Student: The target is a DUF1840 domain-containing protein.

Target sequence: MLVVFTNKSGGTVEMFEKVALQMIKLMGRREAIPSAISKEDLPKALAQLKAELARLDPPASQDQGQGSDDDDEPKSIGLSTRAFPLIELIEHTIHTDSFLMWDYS

Starting binder: PSPEELEKEMEKMLFKLEEMYEKNETLSDEEADKLFAQIFRFFKAFFRFVAKGLISEARRKKLQEMFDRMISLVQKLSQ

A model of the two together, with the target as the first chain:
Amino acid sequence: MLVVFTNKSGGTVEMFEKVALQMIKLMGRREAIPSAISKEDLPKALAQLKAELARLDPPASQDQGQGSDDDDEPKSIGLSTRAFPLIELIEHTIHTDSFLMWDYS
Amino acid sequence: PSPEELEKEMEKMLFKLEEMYEKNETLSDEEADKLFAQIFRFFKAFFRFVAKGLISEARRKKLQEMFDRMISLVQKLSQ
């Protein structure tokens, strides 16, 4: 199943449910769909997501050639790459003073 | 429903959330999940009205502020 993240302006990022649930967990939120993060809490959630990605996918490990596009359990390799569109959406969402929300597509 | 009916329904939920907050009430995880699901039903209706050009700029801004407050309150009550 696909999960869609969006904001009050209608920007979107889609990802597979398993990846989305991991992103939600890394933002410090309970793995609930649908759910949301208020504009007041979103900067902290983004900071936590970035910190967790650095821990799970450190720069030294990103050179490894172990790519698996359909792995049910995200590997440390490529996790930051898969998170990048969501990070960009969240940064824009913060800039526009908006909440972030997500639901099944 | 109409944009006016959507606003009235959102006002009812917001009034109840504000009252719960003043009384220092809390939401269980299950209650919070149900409220977010309702907020998302409101949000889907809101975007349909926007896409159809059925919402004034003033009403659009008011409803966006109500979404901000509703989401904030559900989070605060869920702690």

Tutor: Every structure and every effect on binding described here comes from computation rather than experiment.

Student: Is binding to the target diminished in the F47Y/I71Y mutant?

Tutor: Yes, predicted binding is greatly diminished, so the starting design stays the running best. In the binder, F47 on helix 2 rests against target G10, and I71 on helix 3 sits against target A36, S38 and F99. Tyrosine may be too bulky at 71, but the mutant has no reliably modelled position, so neither mutation can be singled out.

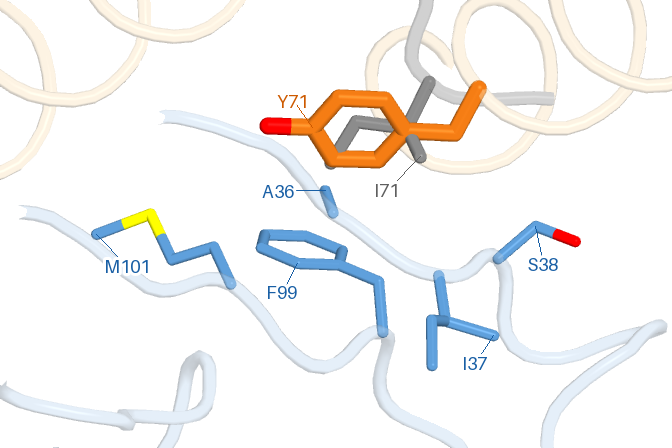
I71Y, with the old side chain gray, the new one orange, and target residues including A36, S38 and F99 blue. The close-ups each come from a single predicted structure, whose polar contacts are dashed; a bond that most other predictions lack is treated as absent in the text.

Student: Evaluate D33S/F40H: better binder, worse binder, or equivalent?

Tutor: Equivalent in the prediction, so neither mutation is kept. On helix 2, serine gives up D33's salt bridge to target R30. Histidine preserves F40's packing against target P34, M101, W102 and D103, and adds a hydrogen bond to the W102 backbone. The gain and loss may cancel.

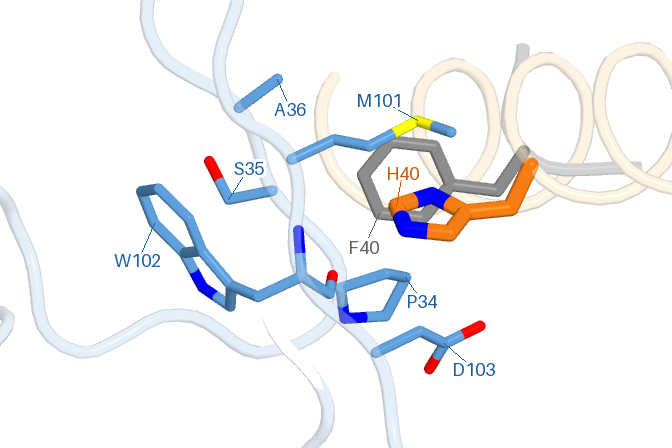
F40H beside target P34, M101, W102 and D103.

Student: Can you tell me whether Q64E/Q75E damages the interface?

Tutor: No, it is predicted to benefit binding, and this becomes the running best. On helix 3, Q75 hydrogen-bonds to target R29, S38 and D41. Glutamate keeps the S38 bonds and forms a salt bridge with R29, though it sits near the like-charged D41. Position 64 loses its hydrogen bond to the backbone of target K8. The new charge pair plausibly helps, but the two mutations aren't separated.

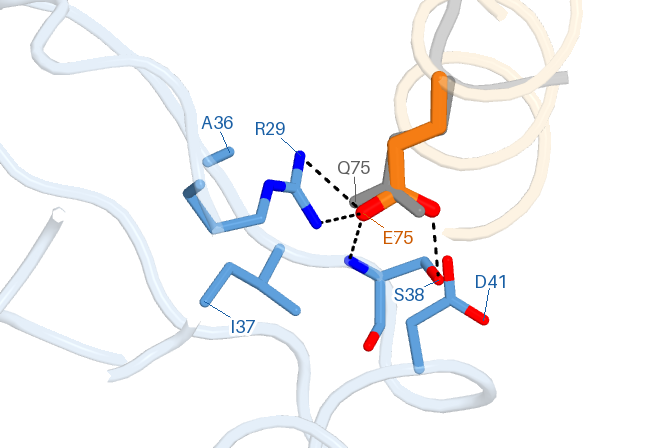
Q75E beside target R29, S38 and D41.

Student: I'm tempted to drop D29E/D68E. Would that mean missing a better binder?

Tutor: No, it is predicted to bind about the same, so it can go. E29 on helix 2 keeps the salt bridge to target R30 but loses a backbone hydrogen bond. E68 on helix 3 trades a salt bridge with target K39 for hydrogen bonds to the backbone of K39 and F99, and approaches the target's acidic E40.

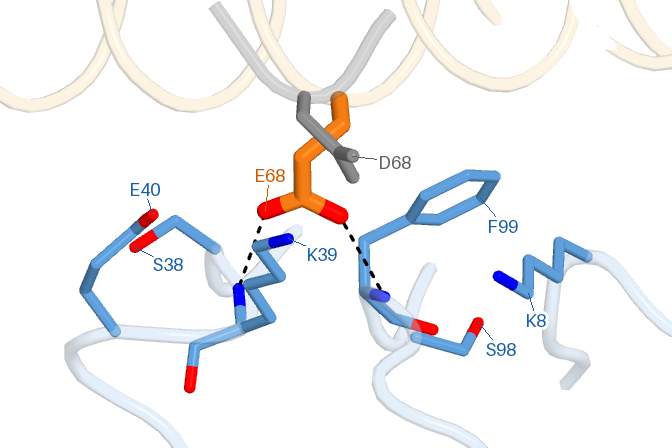
D68E beside target K39, E40 and F99.

Student: Tighter or looser binding after F47W/S72H?

Tutor: Neither, really, as modelled, so the running best stands. Tryptophan extends position 47's contact from target G10 to S9, and histidine leans on target E40, which serine only grazes. Extra contact here seems to buy little.

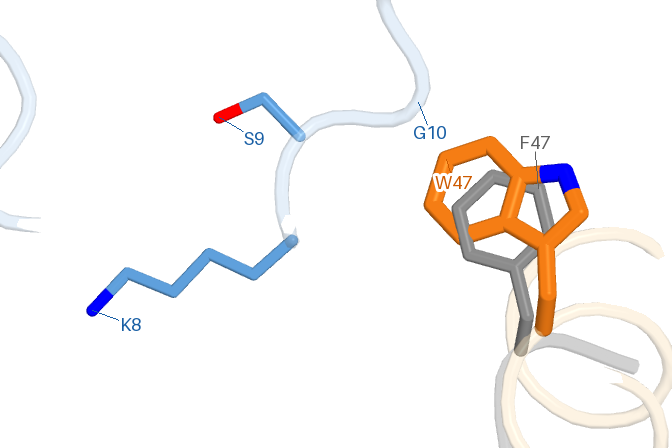
F47W beside target K8, S9 and G10.

Student: Is binding diminished in the K44R/I71F mutant?

Tutor: Yes, predicted binding is diminished, and the pair is set aside. Arginine forms a salt bridge with target D103, which K44 hardly reaches. Phenylalanine meets the same target A36, S38 and F99 as isoleucine. These contacts don't explain the decline, though together with I71Y it suggests that aromatic rings fit poorly at 71.

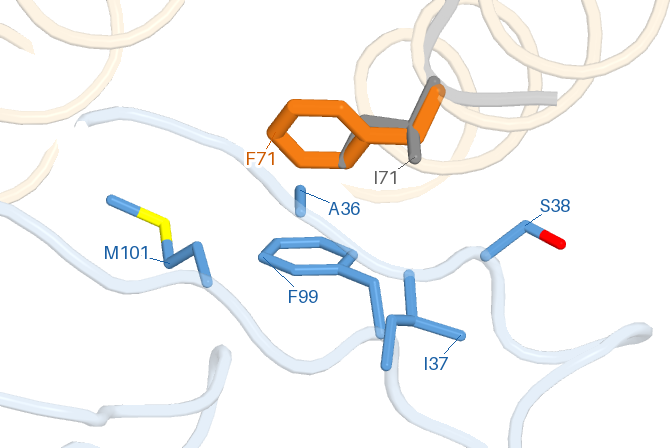
I71F beside target A36, S38 and F99.

Student: Is D33Y/E75K a better binder, a worse one, or equivalent?

Tutor: A far worse binder by prediction, so it is discarded. Tyrosine swaps the salt bridge with target R30 for packing on target I33 and P34. Lysine pairs with target D41 but abandons R29, I37 and S38. Binder D29 also loses some contact with R30. Loosening the hold on both target arginines may be the cost.

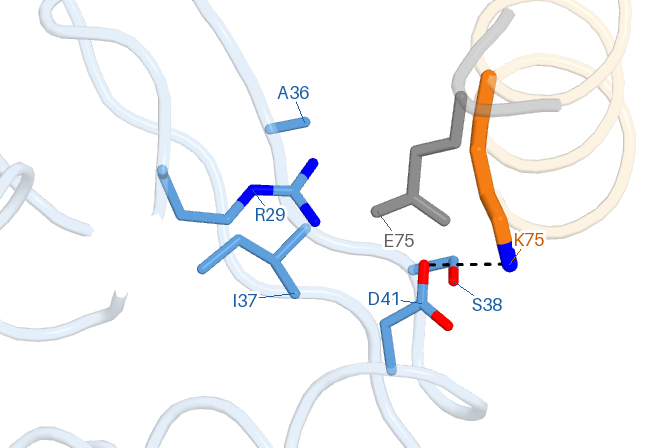
E75K beside target R29, S38 and D41.

Student: Does A37L/D68Y damage the interface?

Tutor: Yes, binding is expected to suffer badly, so neither is kept. Leucine on helix 2 settles against target P34, which alanine only brushes. Tyrosine touches target K8, K39 and F99 and hydrogen-bonds to K8 and the D97 backbone, but D68's salt bridge to K39 disappears. The added contacts may not make up for a bulky ring at 68.

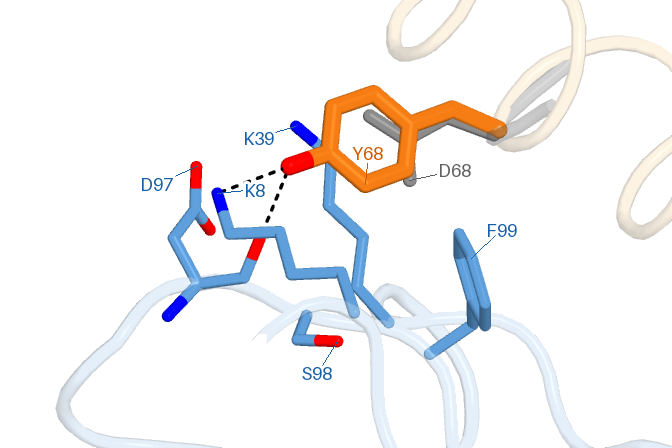
D68Y beside target K8, K39, D97 and F99.

Student: Would dropping D68W/E75H mean missing a better binder?

Tutor: No, drop it; predicted binding declines steeply. The mutations remove the acids that pair with target K39 and R29 and put rings in their place. No dependable arrangement of the complex emerges, so the new contacts are unknown.

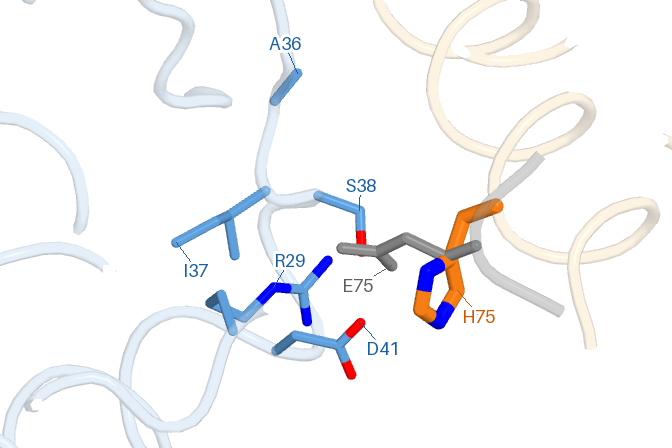
E75H beside target R29, S38 and D41.

Student: Tighter or looser after E64F/E75R?

Tutor: Much looser in the prediction, so both glutamates stay. Phenylalanine adds packing against target K8. Arginine pairs with target D41, but loses E75's hydrogen bonds to target S38 and brings positive charge near target R29. Taken with E75K, this suggests the site disfavors a positive side chain.

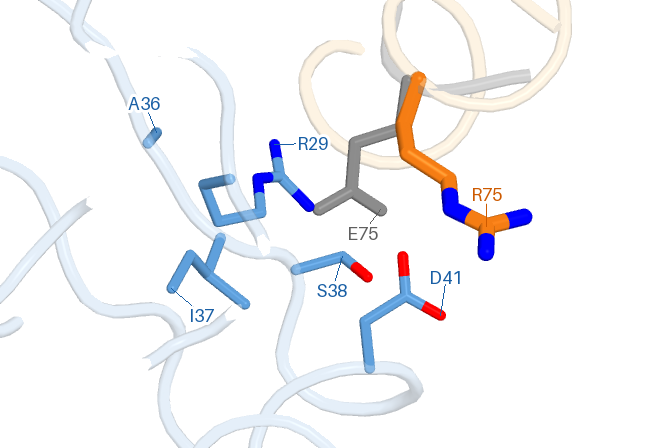
E75R beside target R29, S38 and D41.

Student: Is binding diminished with F43W/E64W?

Tutor: Yes, computed binding is diminished, and the running best holds. F43 on helix 2 lies against target K8, F99 and M101, and tryptophan keeps only the last two. W64 picks up K8, while binder F47 loses target G10. The larger ring at 43 may shift the helix, though either mutation could be responsible.

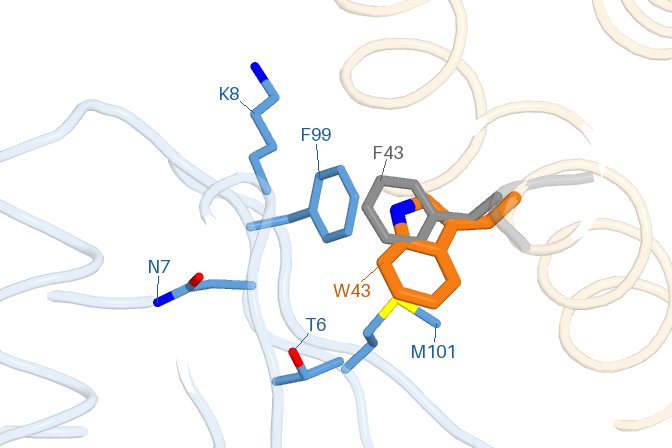
F43W beside target K8, F99 and M101.

Student: Evaluate F47Q/E75L: better, worse, or equivalent?

Tutor: Equivalent as modelled, and not carried forward. Glutamine only skims target T6, N7 and G10. Leucine keeps packing against target I37 and S38, without glutamate's salt bridge or hydrogen bonds. It also avoids repulsion from target D41, which may compensate, so a charge at 75 appears dispensable in this pair.

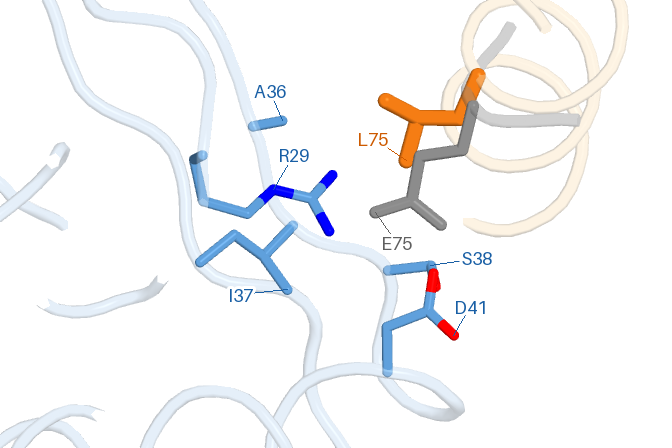
E75L beside target R29, I37, S38 and D41.

Student: Can you tell me whether F67W/D68H harms the interface?

Tutor: Yes, predicted binding suffers heavily, so the pair is left behind. On helix 3, W67 contacts target F99 as phenylalanine does. Histidine touches target K39, S98 and F99 and bonds to the D97 backbone, but loses the K39 salt bridge. Although binder E64 gains a bridge to target K8, two enlarged neighbors may crowd the area around F99.

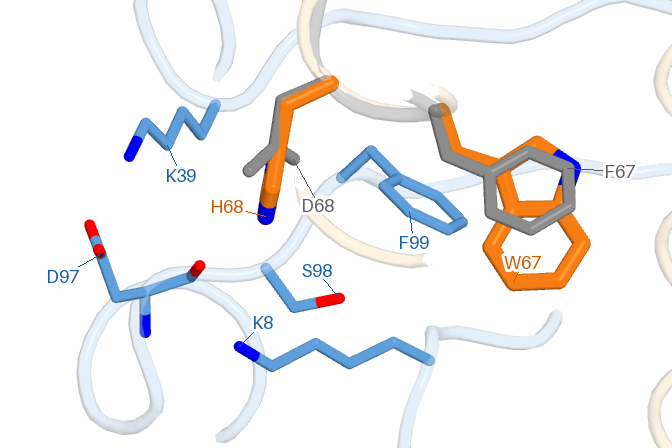
F67W and D68H beside target K39, D97, S98 and F99.

Student: If I drop D29N/A37S, do I miss a better binder?

Tutor: No, computed binding is about the same, so the running best is unchanged. Asparagine replaces the salt bridge to target R30 with a hydrogen bond, which may suffice. Serine, like alanine, scarcely reaches target P34.

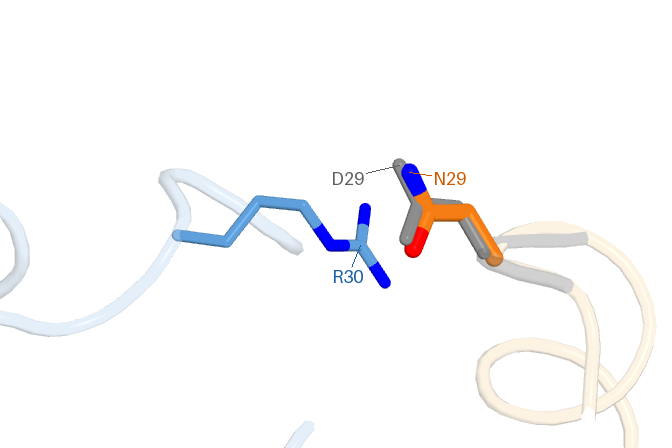
D29N beside target R30.

Student: Tighter or looser with F36Y/E64Y?

Tutor: Neither, by prediction, so they aren't adopted. Y36 on helix 2 covers target S35 and A36 just as phenylalanine does. Y64 lies along target K8 and hydrogen-bonds to its backbone, with no evident net benefit.

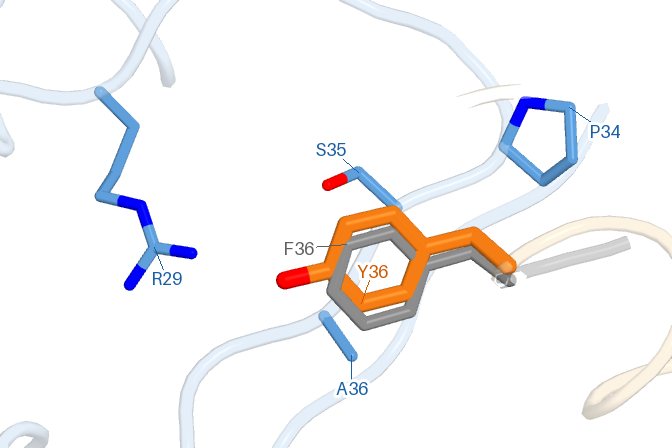
F36Y beside target S35 and A36.

Student: Is binding diminished in the F47L/F67L mutant?

Tutor: No, predicted binding is enhanced, and both mutations join the running best. L47 leaves target G10 and only grazes K8, while L67 still rests on target F99. Elsewhere, binder F43 gains target T6, and binder E64 and E65 form salt bridges with target K8 and K39 respectively, as D68 loses its bridge to K39. Smaller side chains may let the helices settle more favorably, but neither leucine can take the credit alone.

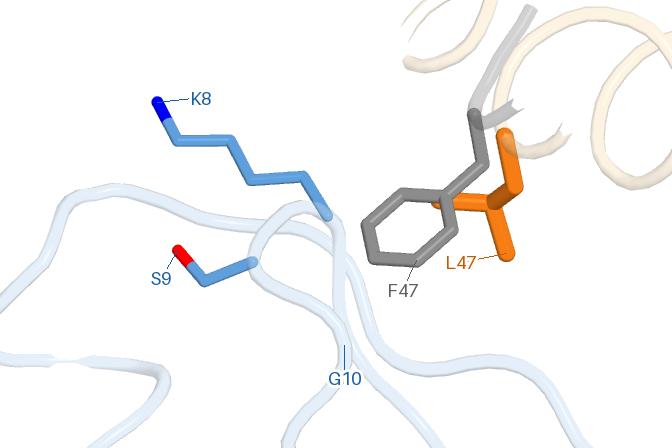
F47L beside target K8, S9 and G10.

Student: How does F40W/D68L rate: better, worse, or equivalent?

Tutor: A worse binder in the prediction, so it isn't kept. Tryptophan adds contact with target V4 and T6 and a hydrogen bond to D103. Leucine lies against target K39, S98 and F99 but lacks D68's hydrogen bond to the K39 backbone. Binder F43 also loses target M101, and E64 loses target K8. Those losses may outweigh the gains.

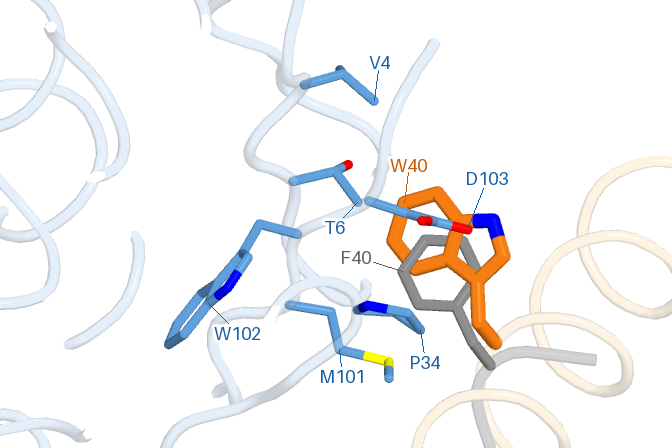
F40W beside target V4, T6, M101 and D103.

Student: Does I39L/E64K damage the interface?

Tutor: Yes, binding is expected to suffer, and the running best remains. Position 39 has little contact with target M101 either way. Lysine at 64 still touches target K8 but cannot form a salt bridge with it. Binder E65 loses its bridge to target K39, while D68 trades its backbone bond for bridges to both target lysines. The charge reversal seems the likelier cause.

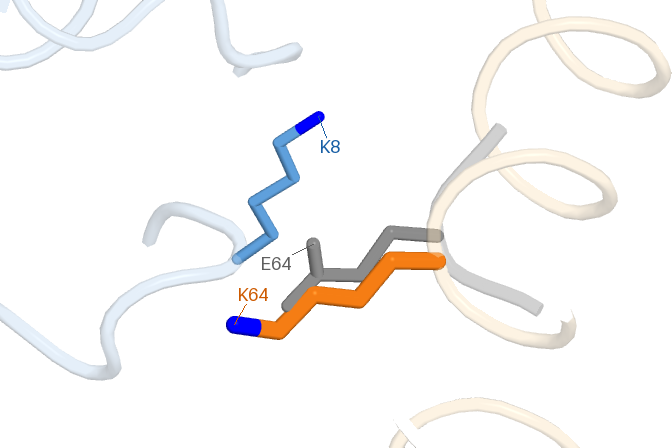
E64K beside target K8.

Student: I'm tempted to drop F36M/L67I. Would I miss a better binder?

Tutor: No, it is predicted to bind about the same, so it can go. Methionine retains the packing against target S35 and A36, and isoleucine that against target F99. Binder F40 gains target P34 and S72 hydrogen-bonds to target E40, without apparent advantage.

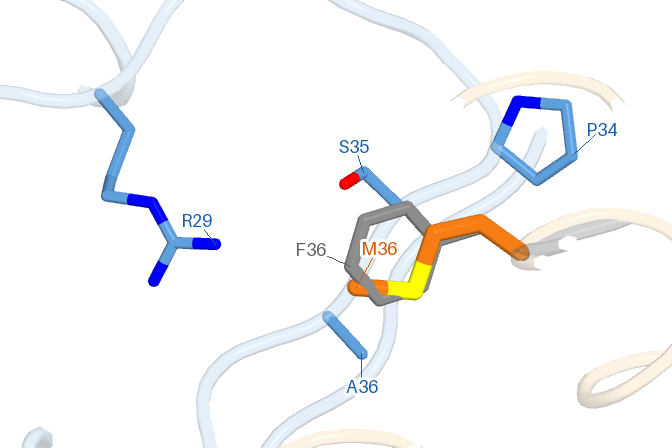
F36M beside target P34, S35 and A36.

Student: Which design is best overall?

Tutor: The one carrying F47L/Q64E/F67L/Q75E. It is predicted to bind far better than the start, and its interface is modelled with confidence.

Final sequence: PSPEELEKEMEKMLFKLEEMYEKNETLSDEEADKLFAQIFRFFKAFLRFVAKGLISEARRKKLEEMLDRMISLVEKLSQ

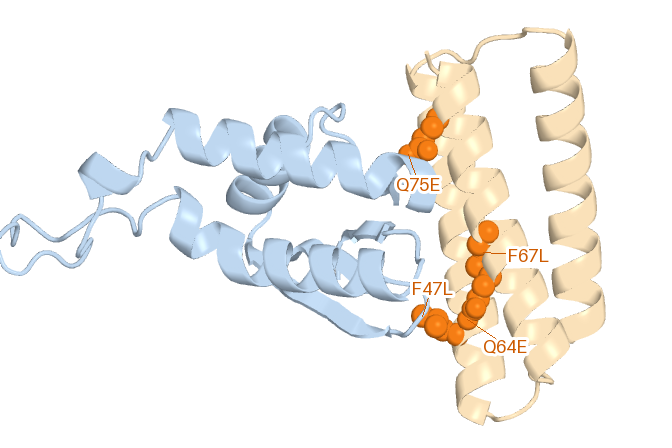
The final complex, with the target pale blue, the binder pale orange, and side chains that differ from the start as orange spheres.

Student: What does this target want from a binder?

Tutor: The predictions favor a hydrophobic center of moderate bulk. Binder F36 covers target S35 and A36, F40 covers M101 to D103, and F43, L67 and I71 gather around target F99. Methionine or tyrosine seems tolerated at 36, histidine at 40 and isoleucine at 67, and leucines at 47 and 67 are favored together.

Around that center, they favor acids facing the target's basic residues: D29 and D33 at R30, E64 at K8, E65 and D68 at K39, and E75 at R29. Some neutral replacements pass, including leucine at 75. Binder K44 and K76 pair with target D103 and E40.

The predictions argue against rings at 68 or 71, positive charge at 64 or 75, and tryptophan at 40 or 43, though each warning is inferred from paired mutations.